Researcher: The target is a putative quinol monooxygenase from Frankia: MPPVAVMFTFSVPADKIDDAIGILGEISAAMKAEEPAVLMHVSHQRADKPGSFAFYELYPDETAFKAHGKGPIMKAAGRRLNALMEQPGKGFILSPVTGVGLPTSARP

The starting binder is a nanobody: EVQLVESGGGLVQPGRSLTLSCAASGFKDPIANAGWYRQAPGKQRELVAAIYGDNPYYADSVKGRFTISRDNAKNSIYLQMNSLRPEDTALYYCAATAWNDENTYWGQGTQVTVSS

Co-folded model of the target and the binder:
């Protein structure tokens, strides 16, 4: 099965930014402890629009991608994060092509 | 053209139930995220319920009373509203995003009025 990357973007109101950052930290800590199959799951904040955030996500295959989405971490903390979003988040499903730092299990 | 069309609103007595439907058409890719939002007069629009994949999320004010679901074959999103209260009175909007699409799509809304 081929590797999967995702770019996911969302926005929160200005008064919810600190809450969102806190929840993102909880997600990262839990994933590091409990989801070792995930290769990358990195959150970003836009420097020019502090309420706008993006994830870069990298999975060895579709099975790992679906397991993350259906897993207990996203059911609990992802629920709290989605509650802060001004509108539904936007996702792009990507195929890795090449890169520096790309894990062997995500290389085409 | 992408369209979201809400239906199922109306005037009901407190304690009764309604089902809202959101029919989606014109999408090239599957719906990734969807939600129901509501706005009462003079208030800010607020999240009621959202769904990502099969994972529902609810505002605290509706948790246990409302259920969001989706039917991918019909490209439809539903909101089952039980035990309705006067404070649920609002214009309810469906919103959705599709995978690999930069747009957020909104319906025009359906009115729910809960009154004796």
């Amino acid at each position: 099965m081929p590797p999967v990357a995702v770019m996911f973007t969302f926005s929160v109101p200005a008064d919810k930014i600190d809450d969102a950052i806190g929840i993102l930290g909880e997600i990262s800590a839990a994933m590091k402890a409990e989801e070792p199959a995930v290769l990358m799951h990195v959150s970003h904040q836009r420097a020019d629009k502090p309420g706008s955030f993006a994830f870069y996500e990298l999975y060895p295959d579709e099975t790992a991608f679906k397991a993350h989405g259906k897993g207990p971490i996203m059911k609990a903390a992802g629920r709290r994060l989605n509650a802060l979003m001004e509108q539904p988040g936007k996702g792009f499903i990507l195929s890795p092509v090449t890169g520096v730092g790309l894990p062997t299990s995500a290389r085409p | 053209e992408v369209q979201l069309v809400e239906s199922g609103g109306g005037l009901v007595q407190p304690g009764r139930s309604l089902t809202l439907s959101c029919a989606a058409s014109g999408f090239k890719d599957p719906i990734a995220n969807a939600g129901w939002y509501r706005q009462a007069p003079g208030k800010q629009r607020e999240l009621v319920a959202a769904i990502y994949g099969d994972n529902p999320y609810y505002a605290d004010s509706v948790k246990g009373r409302f259920t969001i679901s989706r039917d991918n074959a019909k490209n439809s999103i539903y909101l089952q509203m039980n035990s309705l209260r006067p404070e649920d009175t609002a214009l309810y909007y469906c919103a959705a995003t599709a995978w690999n699409d930069e747009n957020t799509y909104w319906g025009q809304g359906t009115q729910v009025t809960v009154s004796s």

Where do they meet?

Modeller: The nanobody's CDR3 loop follows a target loop and strand, Gln87 to Ile93, while CDR2 meets a helical face around target Arg79 and Asn82. Numbering is sequential along each chain, not an antibody scheme. All structures and binding effects here are computed, not measured.

Researcher: Each step builds on the incumbent, the best design so far. Is the T97Y variant a weaker or stronger partner?

Modeller: Much weaker, the prediction says. In CDR3, Thr97 touches target Pro88 and Lys90 and hydrogen-bonds to the Gly89 backbone. Tyrosine yields no reliable complex, perhaps because its ring cannot fit.

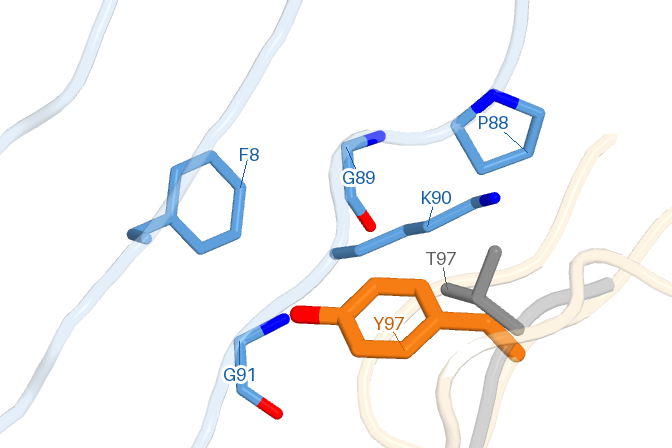
T97Y near target Pro88, Gly89 and Lys90, with the old side chain gray, the new orange and target residues blue. These views use one predicted model apiece and draw its polar contacts as dashes; the text follows the consensus of the predictions, so the two can differ.

Researcher: True or false: Y57W would cost some binding.

Modeller: True, predicted binding is lost. In CDR2, Tyr57 lies against target Gly78, Arg79 and Asn82. Tryptophan keeps Arg79 but trades the others for Ala83, suggesting the larger ring fits this helix less well.

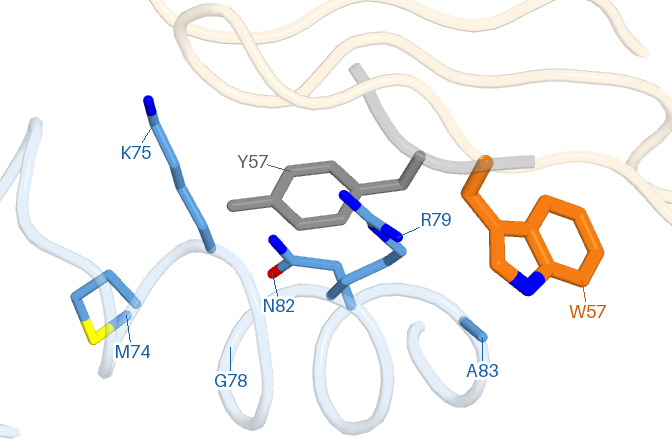
Y57W beside target Gly78, Arg79, Asn82 and Ala83.

Researcher: Is N100I an upgrade over the incumbent?

Modeller: No, a predicted sideways move, so it is dropped. This CDR3 position loses target Phe92 and hydrogen bonds to the Gly91 and Ile93 backbones. Shifts elsewhere may compensate: binder Asn33 switches its bond from target Gly89 to Gly91, and binder Tyr37 gains one to target Gln87.

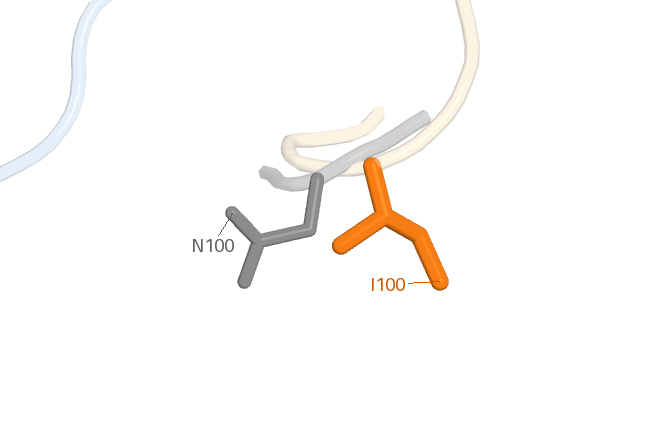
N100I, with the old binder overlaid on the new pose and no target residue close enough to draw.

Researcher: Tell me if N55D with W99L compromises binding.

Modeller: No, modelled binding is intact, though neither is kept. In CDR2, Asp55 loses the hydrogen bond to target Gly69. In CDR3, the smaller Leu99 holds target Gly91 and Ile93 but not Phe92. Binder Tyr52 gains target Phe8 and Gly89, possibly offsetting this.

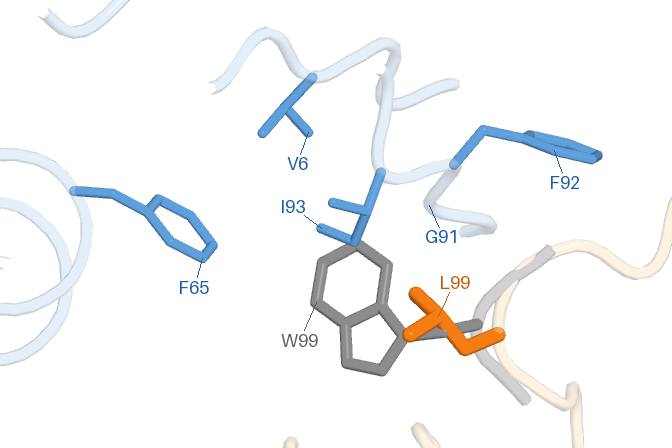
W99L beside target Gly91, Phe92 and Ile93.

Researcher: If we swap in N33Q, E102P and T104V, does the binder hold on any differently?

Modeller: Yes, it is predicted to hold better, and becomes the incumbent. In CDR1, the longer Gln33 keeps target Pro88 and Gly89, adding Phe8 and a hydrogen bond to Asn82. In CDR3, Pro102 preserves glutamate's contacts, while Val104 stays against target Gln87, giving up a hydrogen bond but reaching Lys90. No substitution can be credited alone.

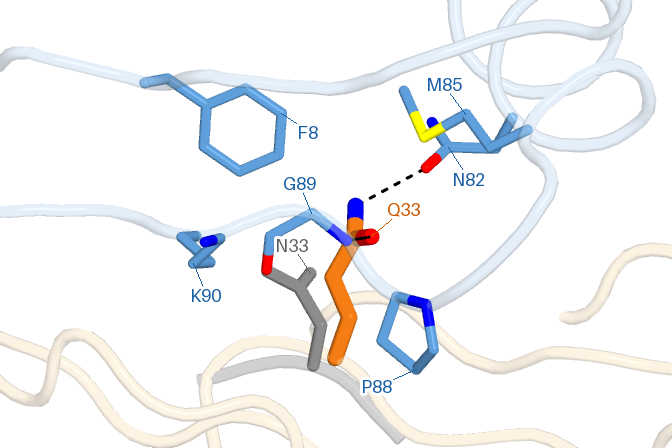
N33Q among target Phe8, Asn82, Pro88 and Gly89.

Researcher: Does W99Y with V104N make a weaker or stronger partner?

Modeller: Far weaker, by prediction. Binder Trp99 covers target Val6 and Gly91 to Ile93, and binder Val104 meets target Gln87 and Lys90. The more polar replacements give no dependable pose, so the cause is unresolved.

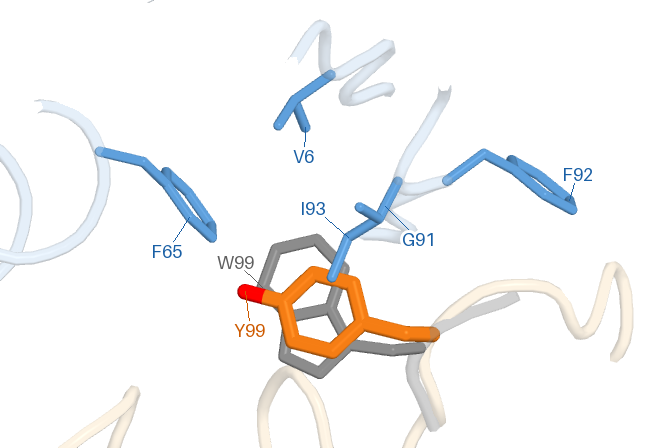
W99Y near target Val6, Phe65 and Ile93.

Researcher: True or false: A32L would cost some binding.

Modeller: False; it gains predicted binding and is carried forward. In CDR1, Ala32 has no lasting contact, whereas leucine reaches target Phe8 and Lys90. It plausibly buries the aromatic ring and the hydrocarbon stem of the lysine.

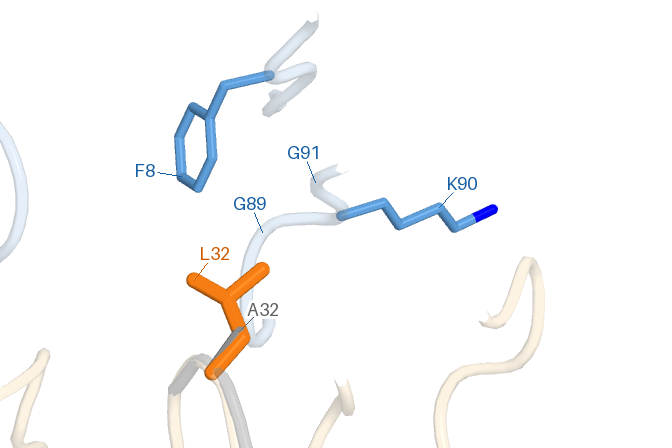
A32L beside target Phe8 and Lys90.

Researcher: Is T97V an upgrade?

Modeller: No, a large predicted downgrade. Valine matches threonine's shape and still touches target Pro88, but the hydrogen bond to the Gly89 backbone disappears. The missing hydroxyl probably leaves that backbone without a polar partner.

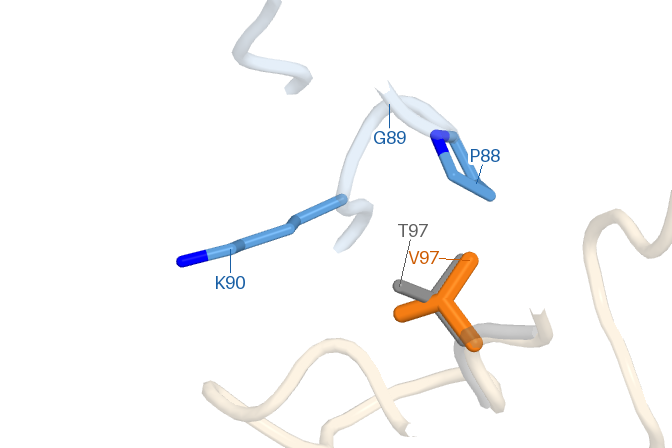
T97V beside target Pro88, Gly89 and Lys90.

Researcher: Tell me if N55E, A96Y and N100V together compromise binding.

Modeller: Yes, severely, in the prediction. Beforehand, binder Asn55 touches target Lys75, CDR3's Ala96 grazes target Pro88, and binder Asn100 bonds to the target strand. Afterwards no trustworthy pose emerges, so contacts cannot assign blame.

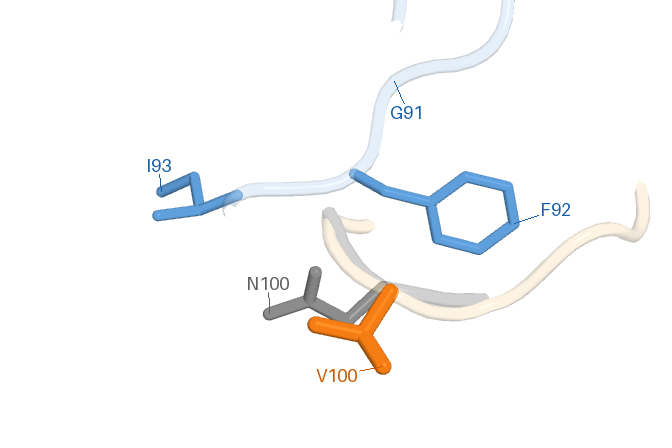
N100V near target Gly91, Phe92 and Ile93.

Researcher: With L32W and A96M swapped in, does the hold change?

Modeller: Yes, the modelled hold loosens. Binder Trp32 keeps leucine's partners and adds target Gly89 and Gly91, while binder Met96 only brushes target Pro88, as alanine does. Binder Tyr57 loses target Asn82, so extra bulk may disturb the fit elsewhere.

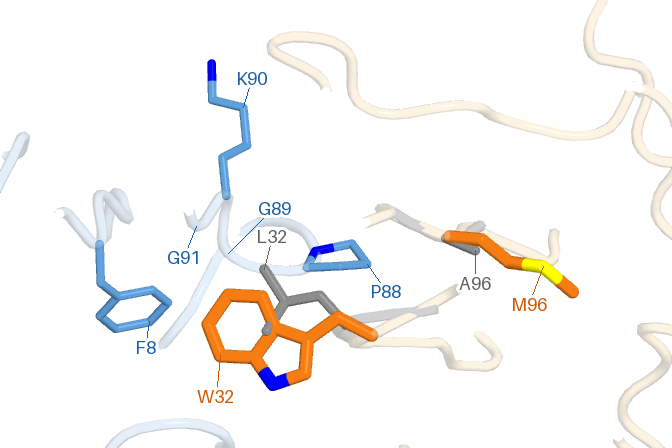
L32W and A96M near target Phe8 and Pro88 to Gly91.

Researcher: Is the variant with Q33N, Y57D and P102E weaker or stronger?

Modeller: Much weaker, as computed. Binder Asp57 forms a salt bridge with target Arg79 but abandons Asn82 and Ala83. Binder Glu102 loses a backbone hydrogen bond to target Lys90, while binder Asn33 retains target Pro88 and Gly89. The charge pair seemingly cannot repay the combined losses.

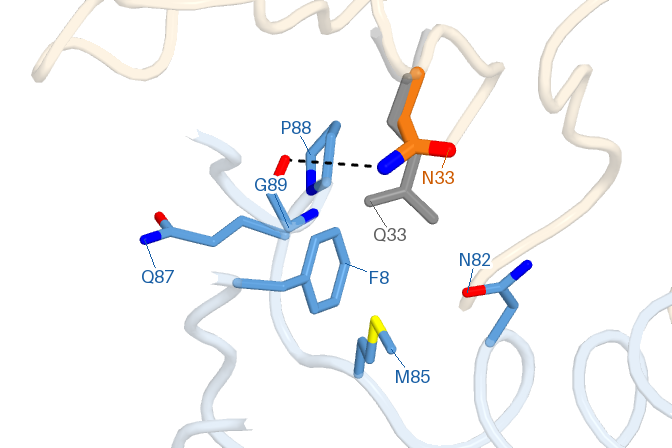
Q33N near target Phe8, Asn82, Pro88 and Gly89.

Researcher: True or false: Y52I with N55D would cost some binding.

Modeller: False; predicted binding is retained, and the incumbent stays. In CDR2, Ile52 settles against target Asn82, replacing tyrosine's faint contacts with Phe8, Met74 and Asn82. Binder Asp55 leaves target Lys75 for a salt bridge with Arg79, without net benefit.

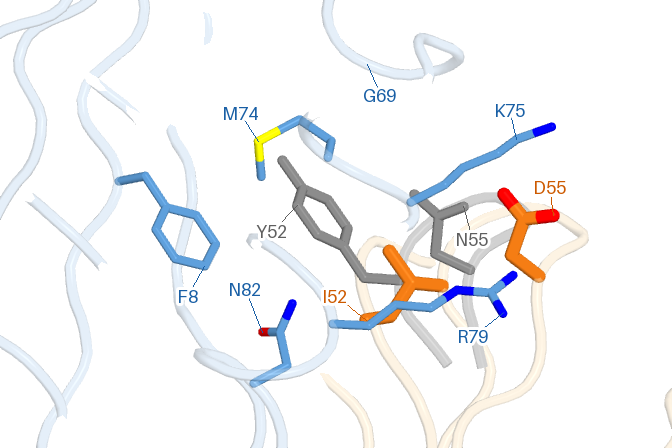
N55D and Y52I near target Lys75, Arg79 and Asn82.

Researcher: Is Y57L with P102K an upgrade?

Modeller: Yes, a predicted upgrade, and both are kept. Binder Leu57 still covers target Arg79, Asn82 and Ala83; binder Lys102 keeps target Phe92 but loses the Lys90 bond. Binder Tyr52 now meets target Gly78 and hydrogen-bonds to the Met74 and Arg79 backbones. The smaller leucine may let CDR2 settle closer, though its effect is not isolated.

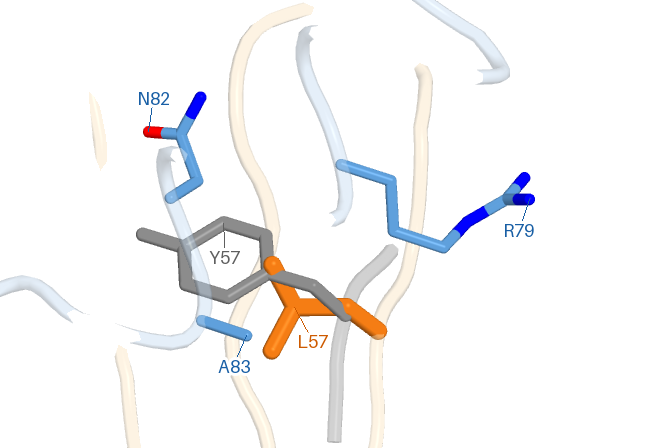
Y57L beside target Arg79, Asn82 and Ala83.

Researcher: Tell me if K102G compromises binding.

Modeller: No, binding is expected to stay intact. Glycine gives up target Phe92 and restores the backbone bond to Lys90. Binder Lys102 stays, but its side chain seems dispensable.

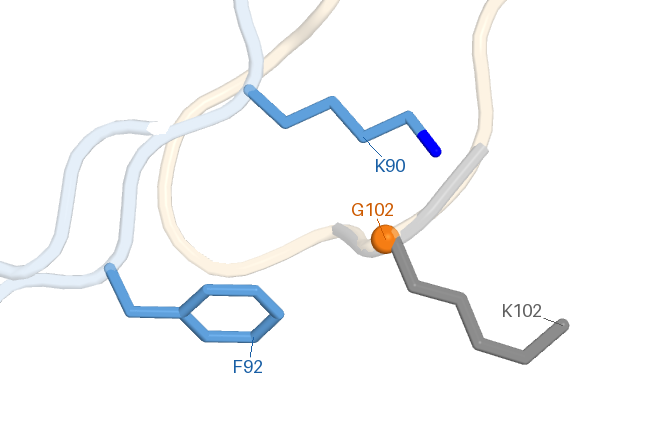
K102G beside target Lys90 and Phe92.

Researcher: If we swap in L32M and G35F, is the hold any different?

Modeller: Yes, the predicted hold drops sharply. Binder Leu32 rests on target Phe8 and Lys90, while CDR1's Gly35 has no stable contact. The variant has no convincing pose; a ring replacing glycine might crowd the nanobody itself, but that is conjecture.

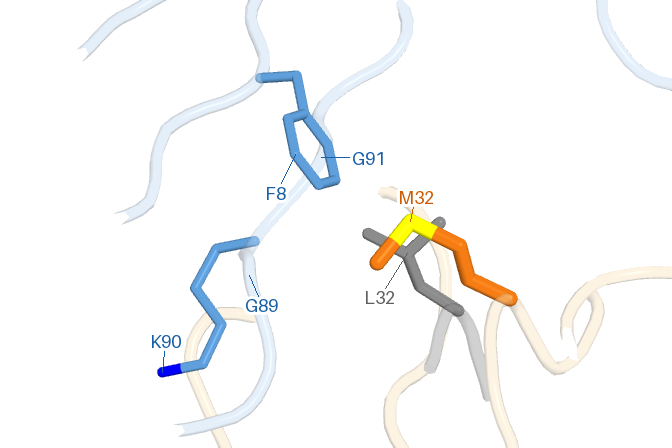
L32M near target Phe8 and Lys90.

Researcher: Does T97N with V104F make a weaker or stronger partner?

Modeller: Far weaker, it appears from the prediction. Binder Asn97 keeps the bond to target Gly89 but loses threonine's packing, and binder Phe104 moves from target Gln87 and Lys90 to Pro88. Binder Gln33 also loses target Phe8 and Gly89. Preserving one hydrogen bond is apparently insufficient.

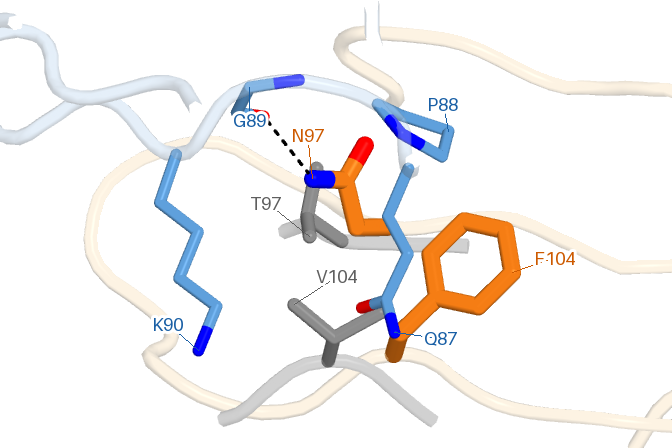
T97N and V104F along target Gln87 to Lys90.

Researcher: True or false: D54L, K102E and V104Y would cost some binding.

Modeller: True, much predicted binding is lost. In CDR2, Leu54 newly reaches target Lys70. Binder Glu102 regains the backbone bond to target Lys90, and binder Tyr104 keeps valine's partners. These contacts do not explain the loss.

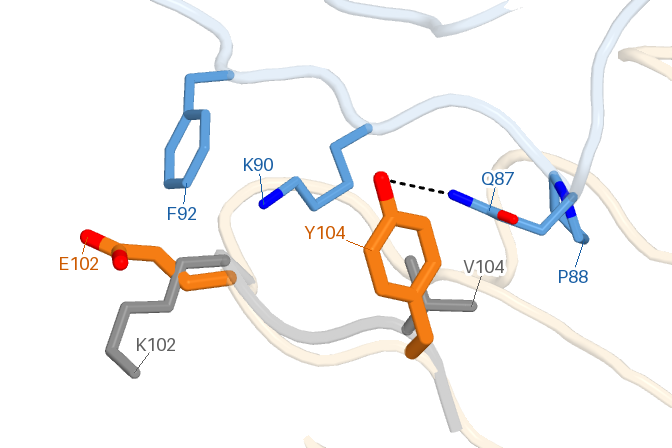
V104Y and K102E near target Gln87, Lys90 and Phe92.

Researcher: Is Q33R an upgrade over the incumbent?

Modeller: No, a steep computed downgrade. Arginine keeps target Phe8, Pro88 and Asn82 but loses the Gly89 backbone bond, and binder Tyr52 leaves target Gly78. A long, charged side chain probably suits this spot poorly.

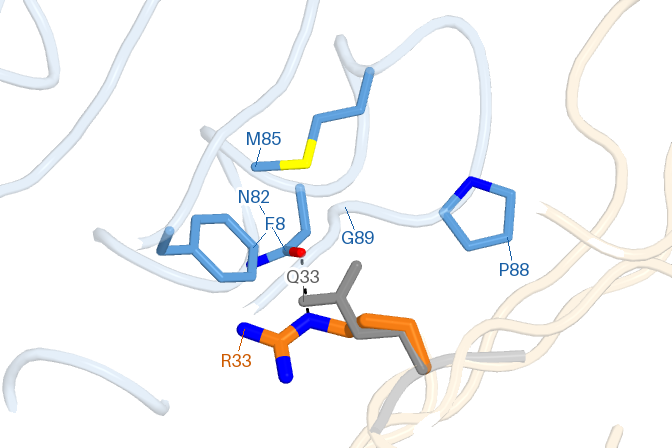
Q33R among target Phe8, Asn82, Pro88 and Gly89.

Researcher: Which design comes out best?

Modeller: The one carrying A32L, N33Q, Y57L, E102K and T104V, predicted to bind far better than the start, with a confidently modelled interface: EVQLVESGGGLVQPGRSLTLSCAASGFKDPILQAGWYRQAPGKQRELVAAIYGDNPLYADSVKGRFTISRDNAKNSIYLQMNSLRPEDTALYYCAATAWNDKNVYWGQGTQVTVSS

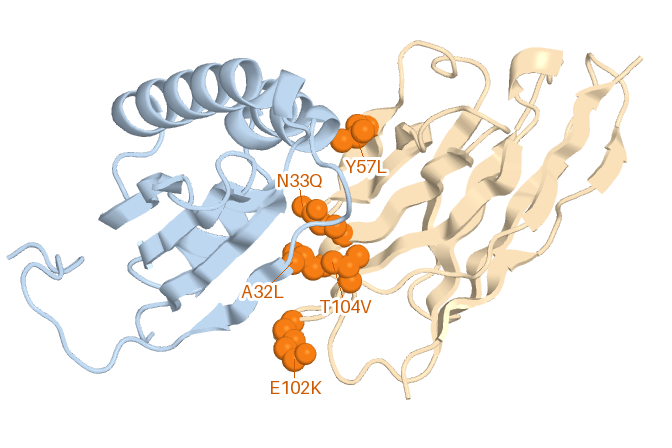
The final complex, with the target pale blue, the binder pale orange and side chains differing from the start as orange spheres.

Researcher: What does this target want from a binder?

Modeller: The predictions favor neutral hydrogen bonds to its backbone, flanked by moderately sized hydrophobic groups. Binder Gln33 and Thr97 bond to target Gly89, and binder Tyr52 to the helical face. Binder Leu32 covers target Phe8, binder Leu57 the helix around target Asn82, and binder Val104 target Gln87 and Lys90. Binder Trp99 and Asn100 line the strand, although they, like positions 52, 55 and 102, tolerate some changes.

The predictions argue against replacing binder Thr97, or placing arginine at 33 or tryptophan at 57. Aromatics at 32, 35, 96 and 104 are suspect too, though seen only in combinations. Neither extra contacts nor a salt bridge to target Arg79 guarantees better predicted binding.